Researcher: The target is a glutaredoxin domain-containing protein from Methylophaga: MGRLLIILGLFIGLSQLNLVQDVVNPPRDFSTLKYEPVVLYSTSWCGYCAKTRRFFERNKINYVEYDIEKSATAKREYDNLGGGGVPLVLVDRQLVRGYNPSLVVQFLDEFAAKTKQQAS

The starting minibinder is: DLEIKIMIIIAERITKMLKKIAIKNIKEMKREYERMIKKMKISKKEKRKLRRNVKRMLKKQLKRAIKKIHLIHHIMKIIILLA

A model of the two together, with the target as the first chain:
Amino acid sequence: MGRLLIILGLFIGLSQLNLVQDVVNPPRDFSTLKYEPVVLYSTSWCGYCAKTRRFFERNKINYVEYDIEKSATAKREYDNLGGGGVPLVLVDRQLVRGYNPSLVVQFLDEFAAKTKQQAS
Amino acid sequence: DLEIKIMIIIAERITKMLKKIAIKNIKEMKREYERMIKKMKISKKEKRKLRRNVKRMLKKQLKRAIKKIHLIHHIMKIIILLA
Repeated sequence: MGRLLIILGLFIGLSQLNLVQDVVNPPRDFSTLKYEPVVLYSTSWCGYCAKTRRFFERNKINYVEYDIEKSATAKREYDNLGGGGVPLVLVDRQLVRGYNPSLVVQFLDEFAAKTKQQAS
Repeated sequence: DLEIKIMIIIAERITKMLKKIAIKNIKEMKREYERMIKKMKISKKEKRKLRRNVKRMLKKQLKRAIKKIHLIHHIMKIIILLA
């Protein structure tokens, strides 16, 4: 009786792992679409930047990241886009302010739809 | 032992359920990719090529999901036998 409850508890704990979650709630895979890399303006200490990075990696979104504290060029680009806090994400020429996966996906779908395949 | 046999049967049913979910998720992703490809401003030839590439990618993704399900099943059996 107690052994069954222990095994069931371990199964429930197992179900919370990424291994099981990837089967139950699979991410999308954007690696097959053609688009210019998404740009992420960030800092190394920013929690929502880490969440954004994890979201990009989980969904295989091609991105480049610029740390605005480590690159003067990145800081100037960030300020020219209006600043206002990190993460700041650029998809095509469209801005996503803060952590907003749904808007990133919307803009990626729009961008991929406009992007022409290369010849051959 | 009866407790062990019951838990093995439950693990097998969980494994079957996970396989059904993986297949359902691949079908839904296929529909999403088709909707996206229909919106693309590219030739019919290029759309056919992209559809082939997406189909191959989804087959690989299902294969990876099945491997994960087999790993999950193996872990459940270890838990049952060690408990």

Modeller: All structures and binding effects here are computed, and however believable, they are not measurements.

Researcher: Round 1 makes A22->S in helix 1, grazing target V23, and M57->V in helix 2, resting on target D29. What happens?

Modeller: Computed binding holds about level, so the parent, our best design so far, stays. The binder shifts, with S22 still grazing V23 and V57 just reaching target T32. New contacts elsewhere may offset the lost packing.

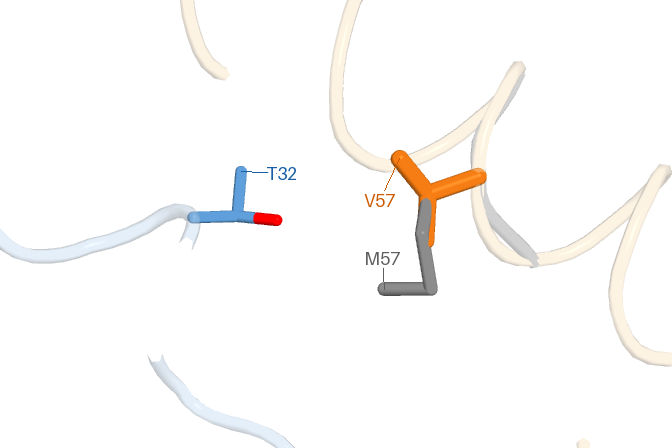
M57->V near target T32, with old side chains gray, new ones orange and target residues blue. Throughout, dashed lines are the polar contacts of just the one model drawn; the text follows the consensus of the predictions, so the two can differ.

Researcher: Round 2 has N25->L and Y33->K in helix 1. N25 hydrogen-bonds to the target backbone at V23 and V24, and Y33 at D29.

Modeller: The pair is predicted to weaken binding and is dropped. No reliable pose emerges. Leucine's side chain cannot make asparagine's hydrogen bonds, though either change could be responsible.

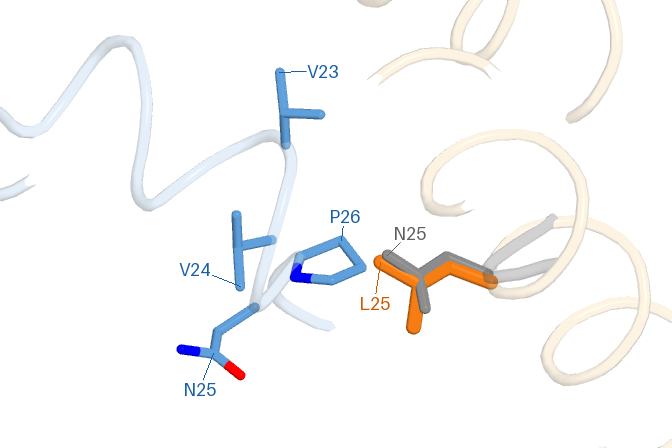
Binder N25->L with target V23, V24, N25 and P26.

Researcher: And E3->L in round 3? This helix 1 glutamate hydrogen-bonds to target M1's backbone and lies against L4.

Modeller: Expected affinity is essentially unchanged, and the parent stays. The leucine rests on target R3, suggesting the hydrogen bond is replaceable.

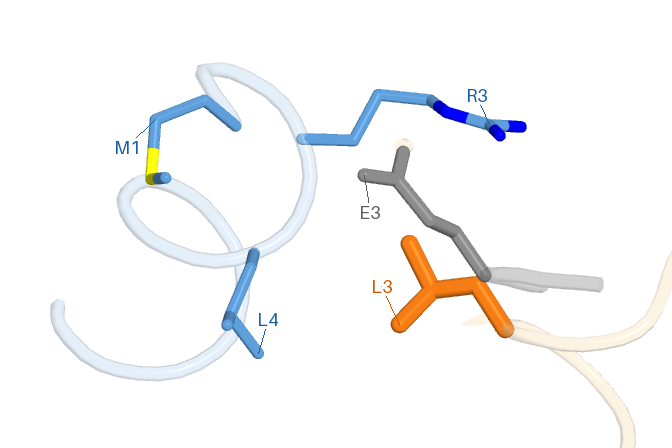
E3->L with target M1, R3 and L4.

Researcher: Round 4 makes L18->E and I69->V, one in each helix. Both old residues press on target V23.

Modeller: A large predicted loss rules them out, and the binder's placement becomes uncertain. Putting a charge beside a hydrophobic valine while shortening its other partner probably spoils the packing.

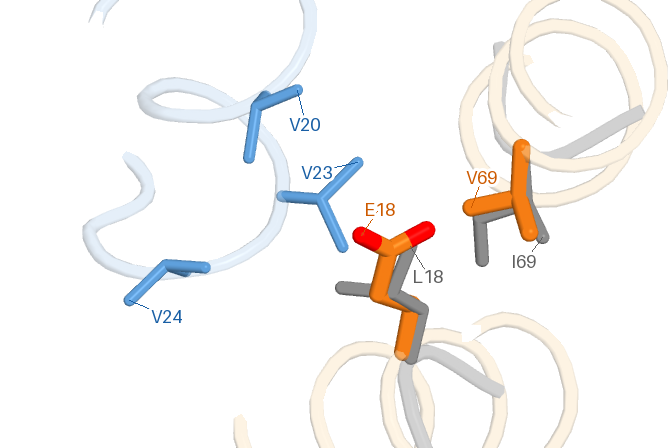
L18->E and I69->V around target V20, V23 and V24.

Researcher: Round 5 combines M36->L in helix 1, skimming target L33 and D109, with M76->P in helix 2, lying on target F11.

Modeller: Computed binding goes down, so neither stays. There is no dependable pose, but proline lacks the backbone NH a helix needs, making it the likelier cause.

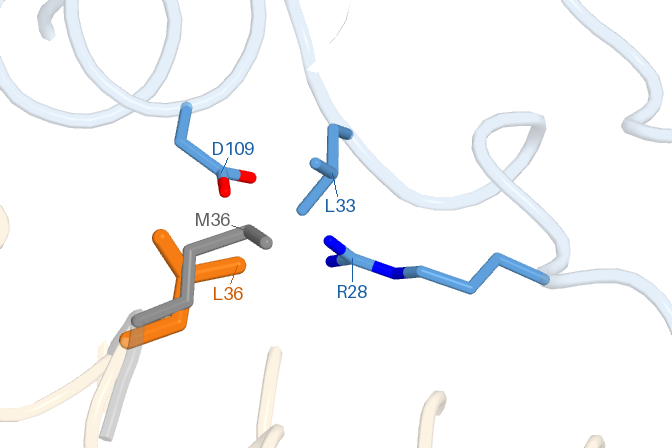
M36->L with target R28, L33 and D109.

Researcher: Round 6 brings Q61->H and I79->M in helix 2. Q61 brushes target P26, P27 and D29, while I79 sits against I7, L10 and F11.

Modeller: The modelled interface improves, giving a new parent. H61 makes only light contacts, while M79 covers target L10, F11 and L14. Flexible methionine may fit that hydrophobic surface better, although the credit cannot be divided.

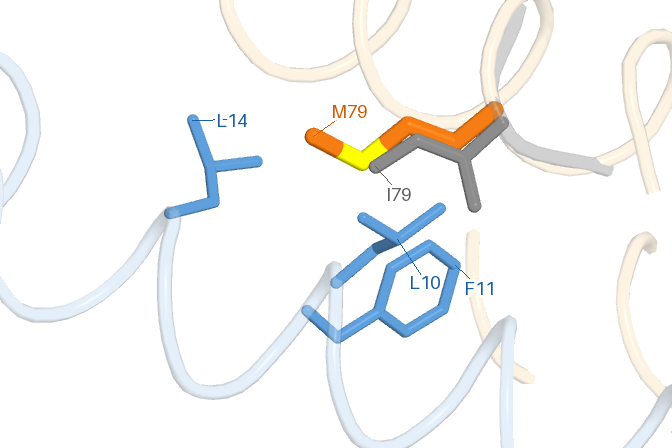
I79->M against target L10, F11 and L14.

Researcher: What about K41->Y in round 7? This loop lysine just reaches target E110.

Modeller: It is expected to reduce affinity and is discarded. Y41 finds no lasting partner. Losing a positive charge near that glutamate may matter, but the contacts say little.

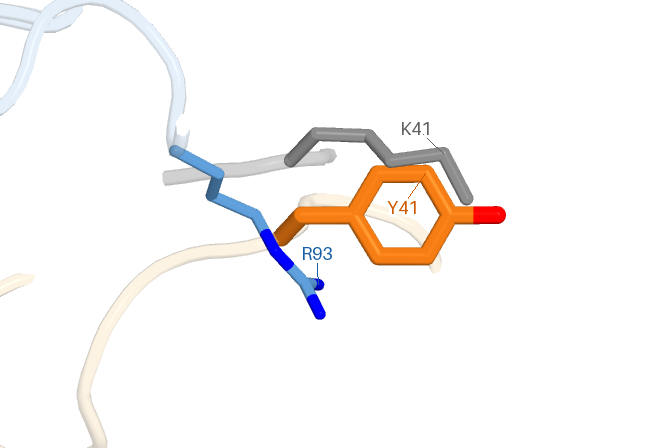
K41->Y with target R93.

Researcher: Round 8 is N53->Q in helix 2, where the asparagine grazes target Q118.

Modeller: Computed binding drops sharply, so N53 stays. No trustworthy pose results, and so faint a contact doesn't explain the cost of one extra methylene.

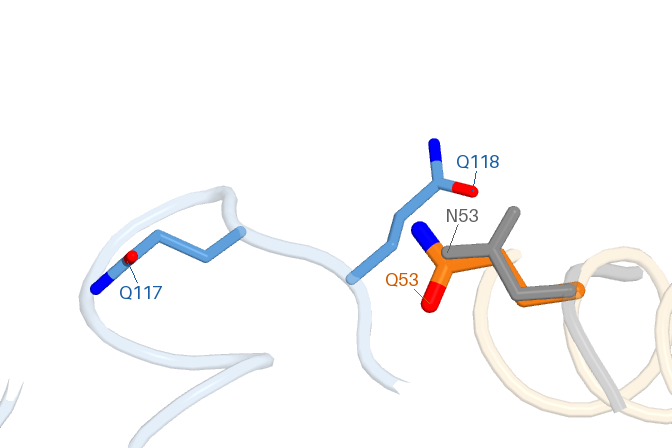
N53->Q near target Q117 and Q118.

Researcher: Round 9 is Y33->R. In the current parent, the tyrosine leans on target R28 and hydrogen-bonds to it.

Modeller: This is predicted to strengthen binding greatly and becomes the parent. R33 forms a salt bridge with target D109, despite the like charge of R28 nearby. Binder M36 and L50 also settle onto target E110 and A113. Reaching D109 probably helps secure the binder against that helix.

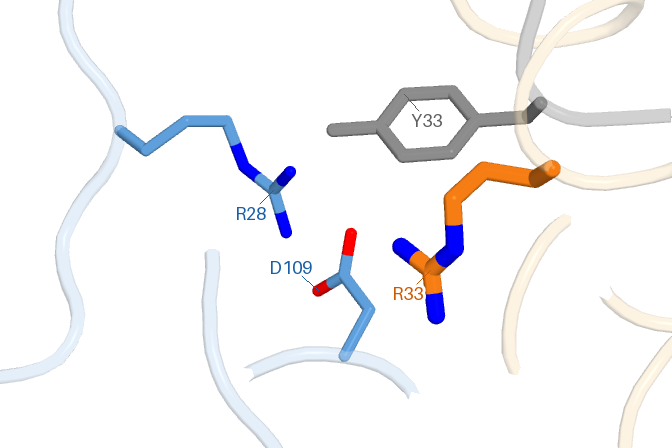
Y33->R with target R28 and D109.

Researcher: Round 10 pairs E3->Y and I10->R in helix 1. E3 still meets target M1 and L4, and I10 skims F11.

Modeller: The modelled interface deteriorates badly, and both are rejected. Neither new residue holds a contact, the binder moves, and its M7 leaves target L4, I7 and L8. Arginine may suit this nonpolar patch poorly, though the tyrosine could contribute.

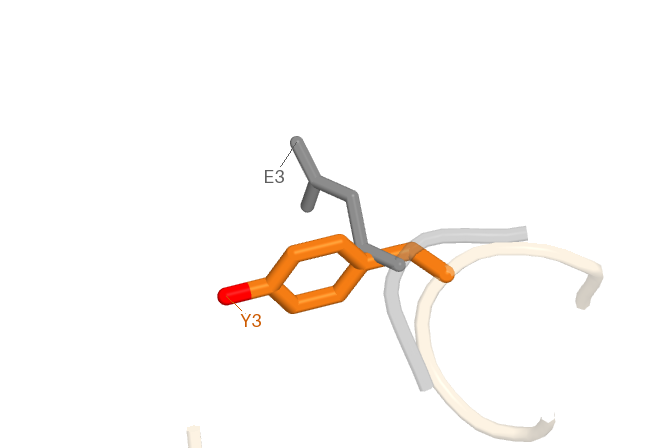
Close-up of the binder's E3->Y change.

Researcher: Round 11 makes E3->K, at that same contact with target M1 and L4, and M57->Q, where methionine now rests on target S120.

Modeller: The predicted loss is large, so the parent stands. Q57 hydrogen-bonds to target A119's backbone, but K3 has no steady partner, and the shifted binder loses packing on target L8, F11 and V23. Lysine might be repelled by target R3, though its effect isn't isolated.

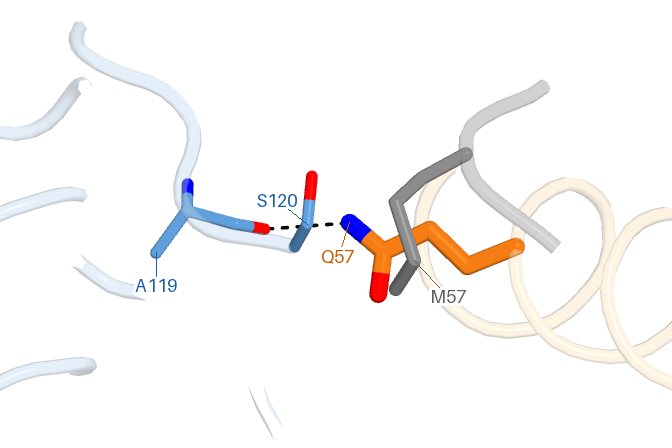
M57->Q with target A119 and S120.

Researcher: Round 12 has R64->F and L71->F in helix 2. R64 brushes target S120, and L71 packs against target L19.

Modeller: They are expected to reduce affinity steeply, and neither is kept. F64 merely grazes target D22 and F71 grazes L19, while binder M7 and I14 lose hold of target F11. The rigid rings may disturb the fit.

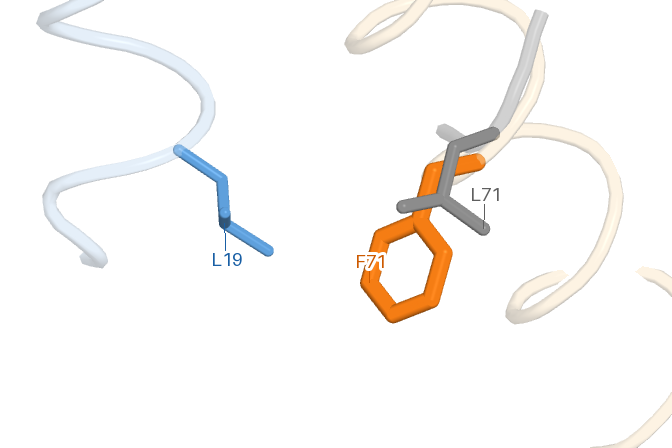
L71->F beside target L19.

Researcher: Round 13 makes R33->Q, at the salt bridge to target D109, and I75->L, where helix 2 lies on target L14.

Modeller: Computed binding goes up, and this becomes the parent. Q33 hydrogen-bonds to D109, L75 lightly touches target L14 and L19, and binder D1 gains a salt bridge with target R3. Glutamine plausibly keeps the link while avoiding repulsion from target R28, but L75 may share the credit.

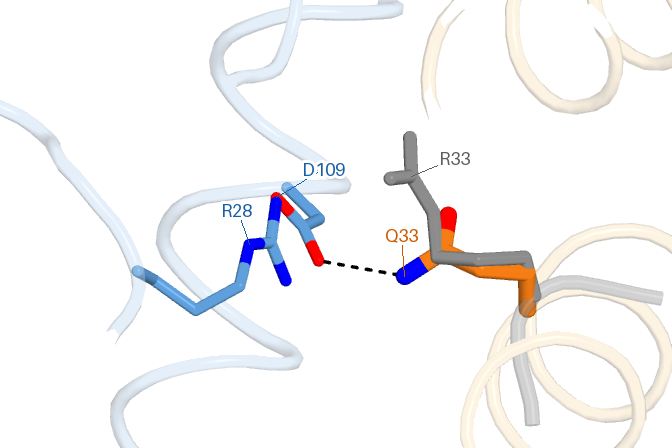
R33->Q with target R28 and D109.

Researcher: Round 14 has L18->P and I21->M in helix 1. L18 presses on target V23, and I21 skims V23 and V24.

Modeller: These are predicted to weaken binding severely and are dropped. No convincing pose remains. Proline probably distorts the helix as well as removing leucine's packing.

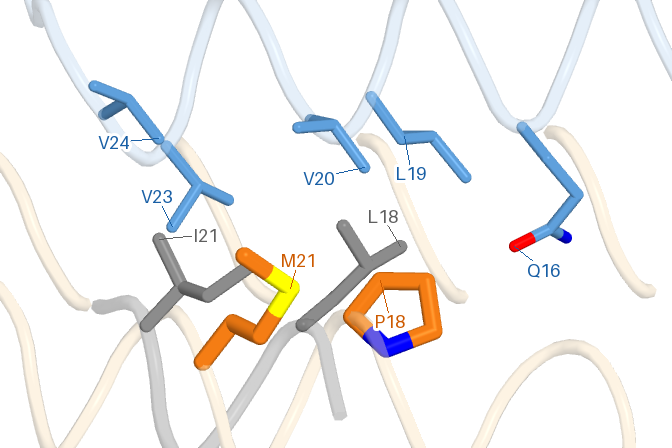
L18->P and I21->M with target Q16, L19, V20, V23 and V24.

Researcher: Round 15 makes Q33->E, at the hydrogen bond to target D109, and M76->Q, on target F11.

Modeller: Computed binding falls a long way, so the parent stays. E33 forms a salt bridge with target R28 but sits near the like-charged D109, and binder M36 loses its packing on D109 and E110. Q76 still meets F11. Repulsion and a polar amide against an aromatic ring could both contribute.

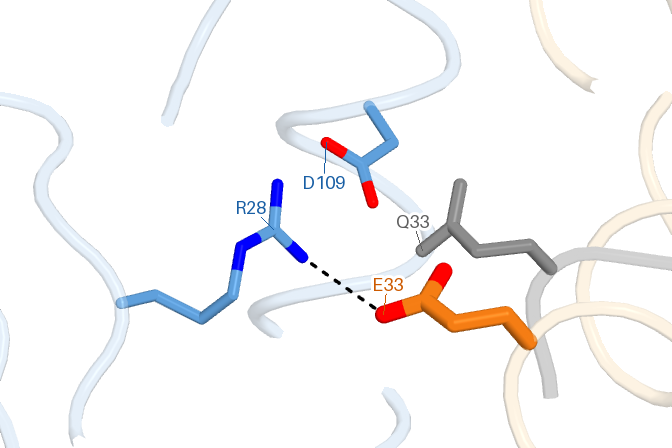
Q33->E with target R28 and D109.

Researcher: Round 16 combines I14->S and I21->L in helix 1. I14 rests on target F11, and I21 grazes target V23 and V24.

Modeller: The modelled interface deteriorates greatly, and both are discarded. L21 packs against the two valines, but S14 hydrogen-bonds to target Q16 as the binder shifts and loses contacts with target M1, R3 and L4. Serine is probably too small and polar to cover F11.

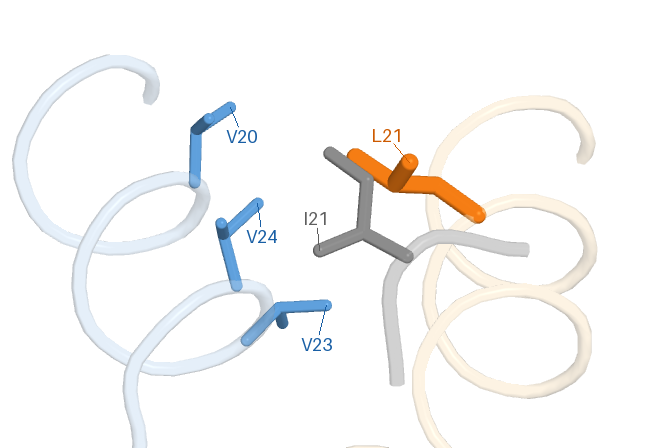
I21->L with target V20, V23 and V24.

Researcher: Which design comes out best?

Modeller: The round 13 design, carrying Y33->Q, Q61->H, I75->L and I79->M, is a large predicted gain over the start: DLEIKIMIIIAERITKMLKKIAIKNIKEMKREQERMIKKMKISKKEKRKLRRNVKRMLKKHLKRAIKKIHLIHHLMKIMILLA

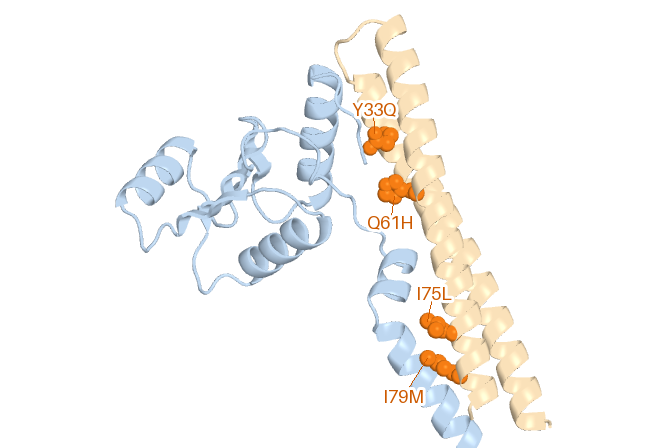
The final complex, with target pale blue, binder pale orange and changed side chains as orange spheres.

Researcher: What does this target want from a binder?

Modeller: The predictions favor hydrophobic side chains along its N-terminal stretch. Binder M7, I14, M76, M79 and I80 surround target F11, L18 and I69 cover V23, and L71 and I72 meet L19.

Polar contacts flank this core: binder D1 and E3 with target R3, K68 with D22, and N25 with the backbone of V23 and V24. Position 33 does best reaching target D109, with glutamine or arginine, while binder M36, M40 and L50 rest on the same target helix.

The predictions favor keeping K41 and N53, and avoiding helical prolines, charged or polar replacements in the core, aromatic rings at 64 and 71, and an acid facing D109. Those warnings about chemistry come from paired changes, so individual blame remains uncertain.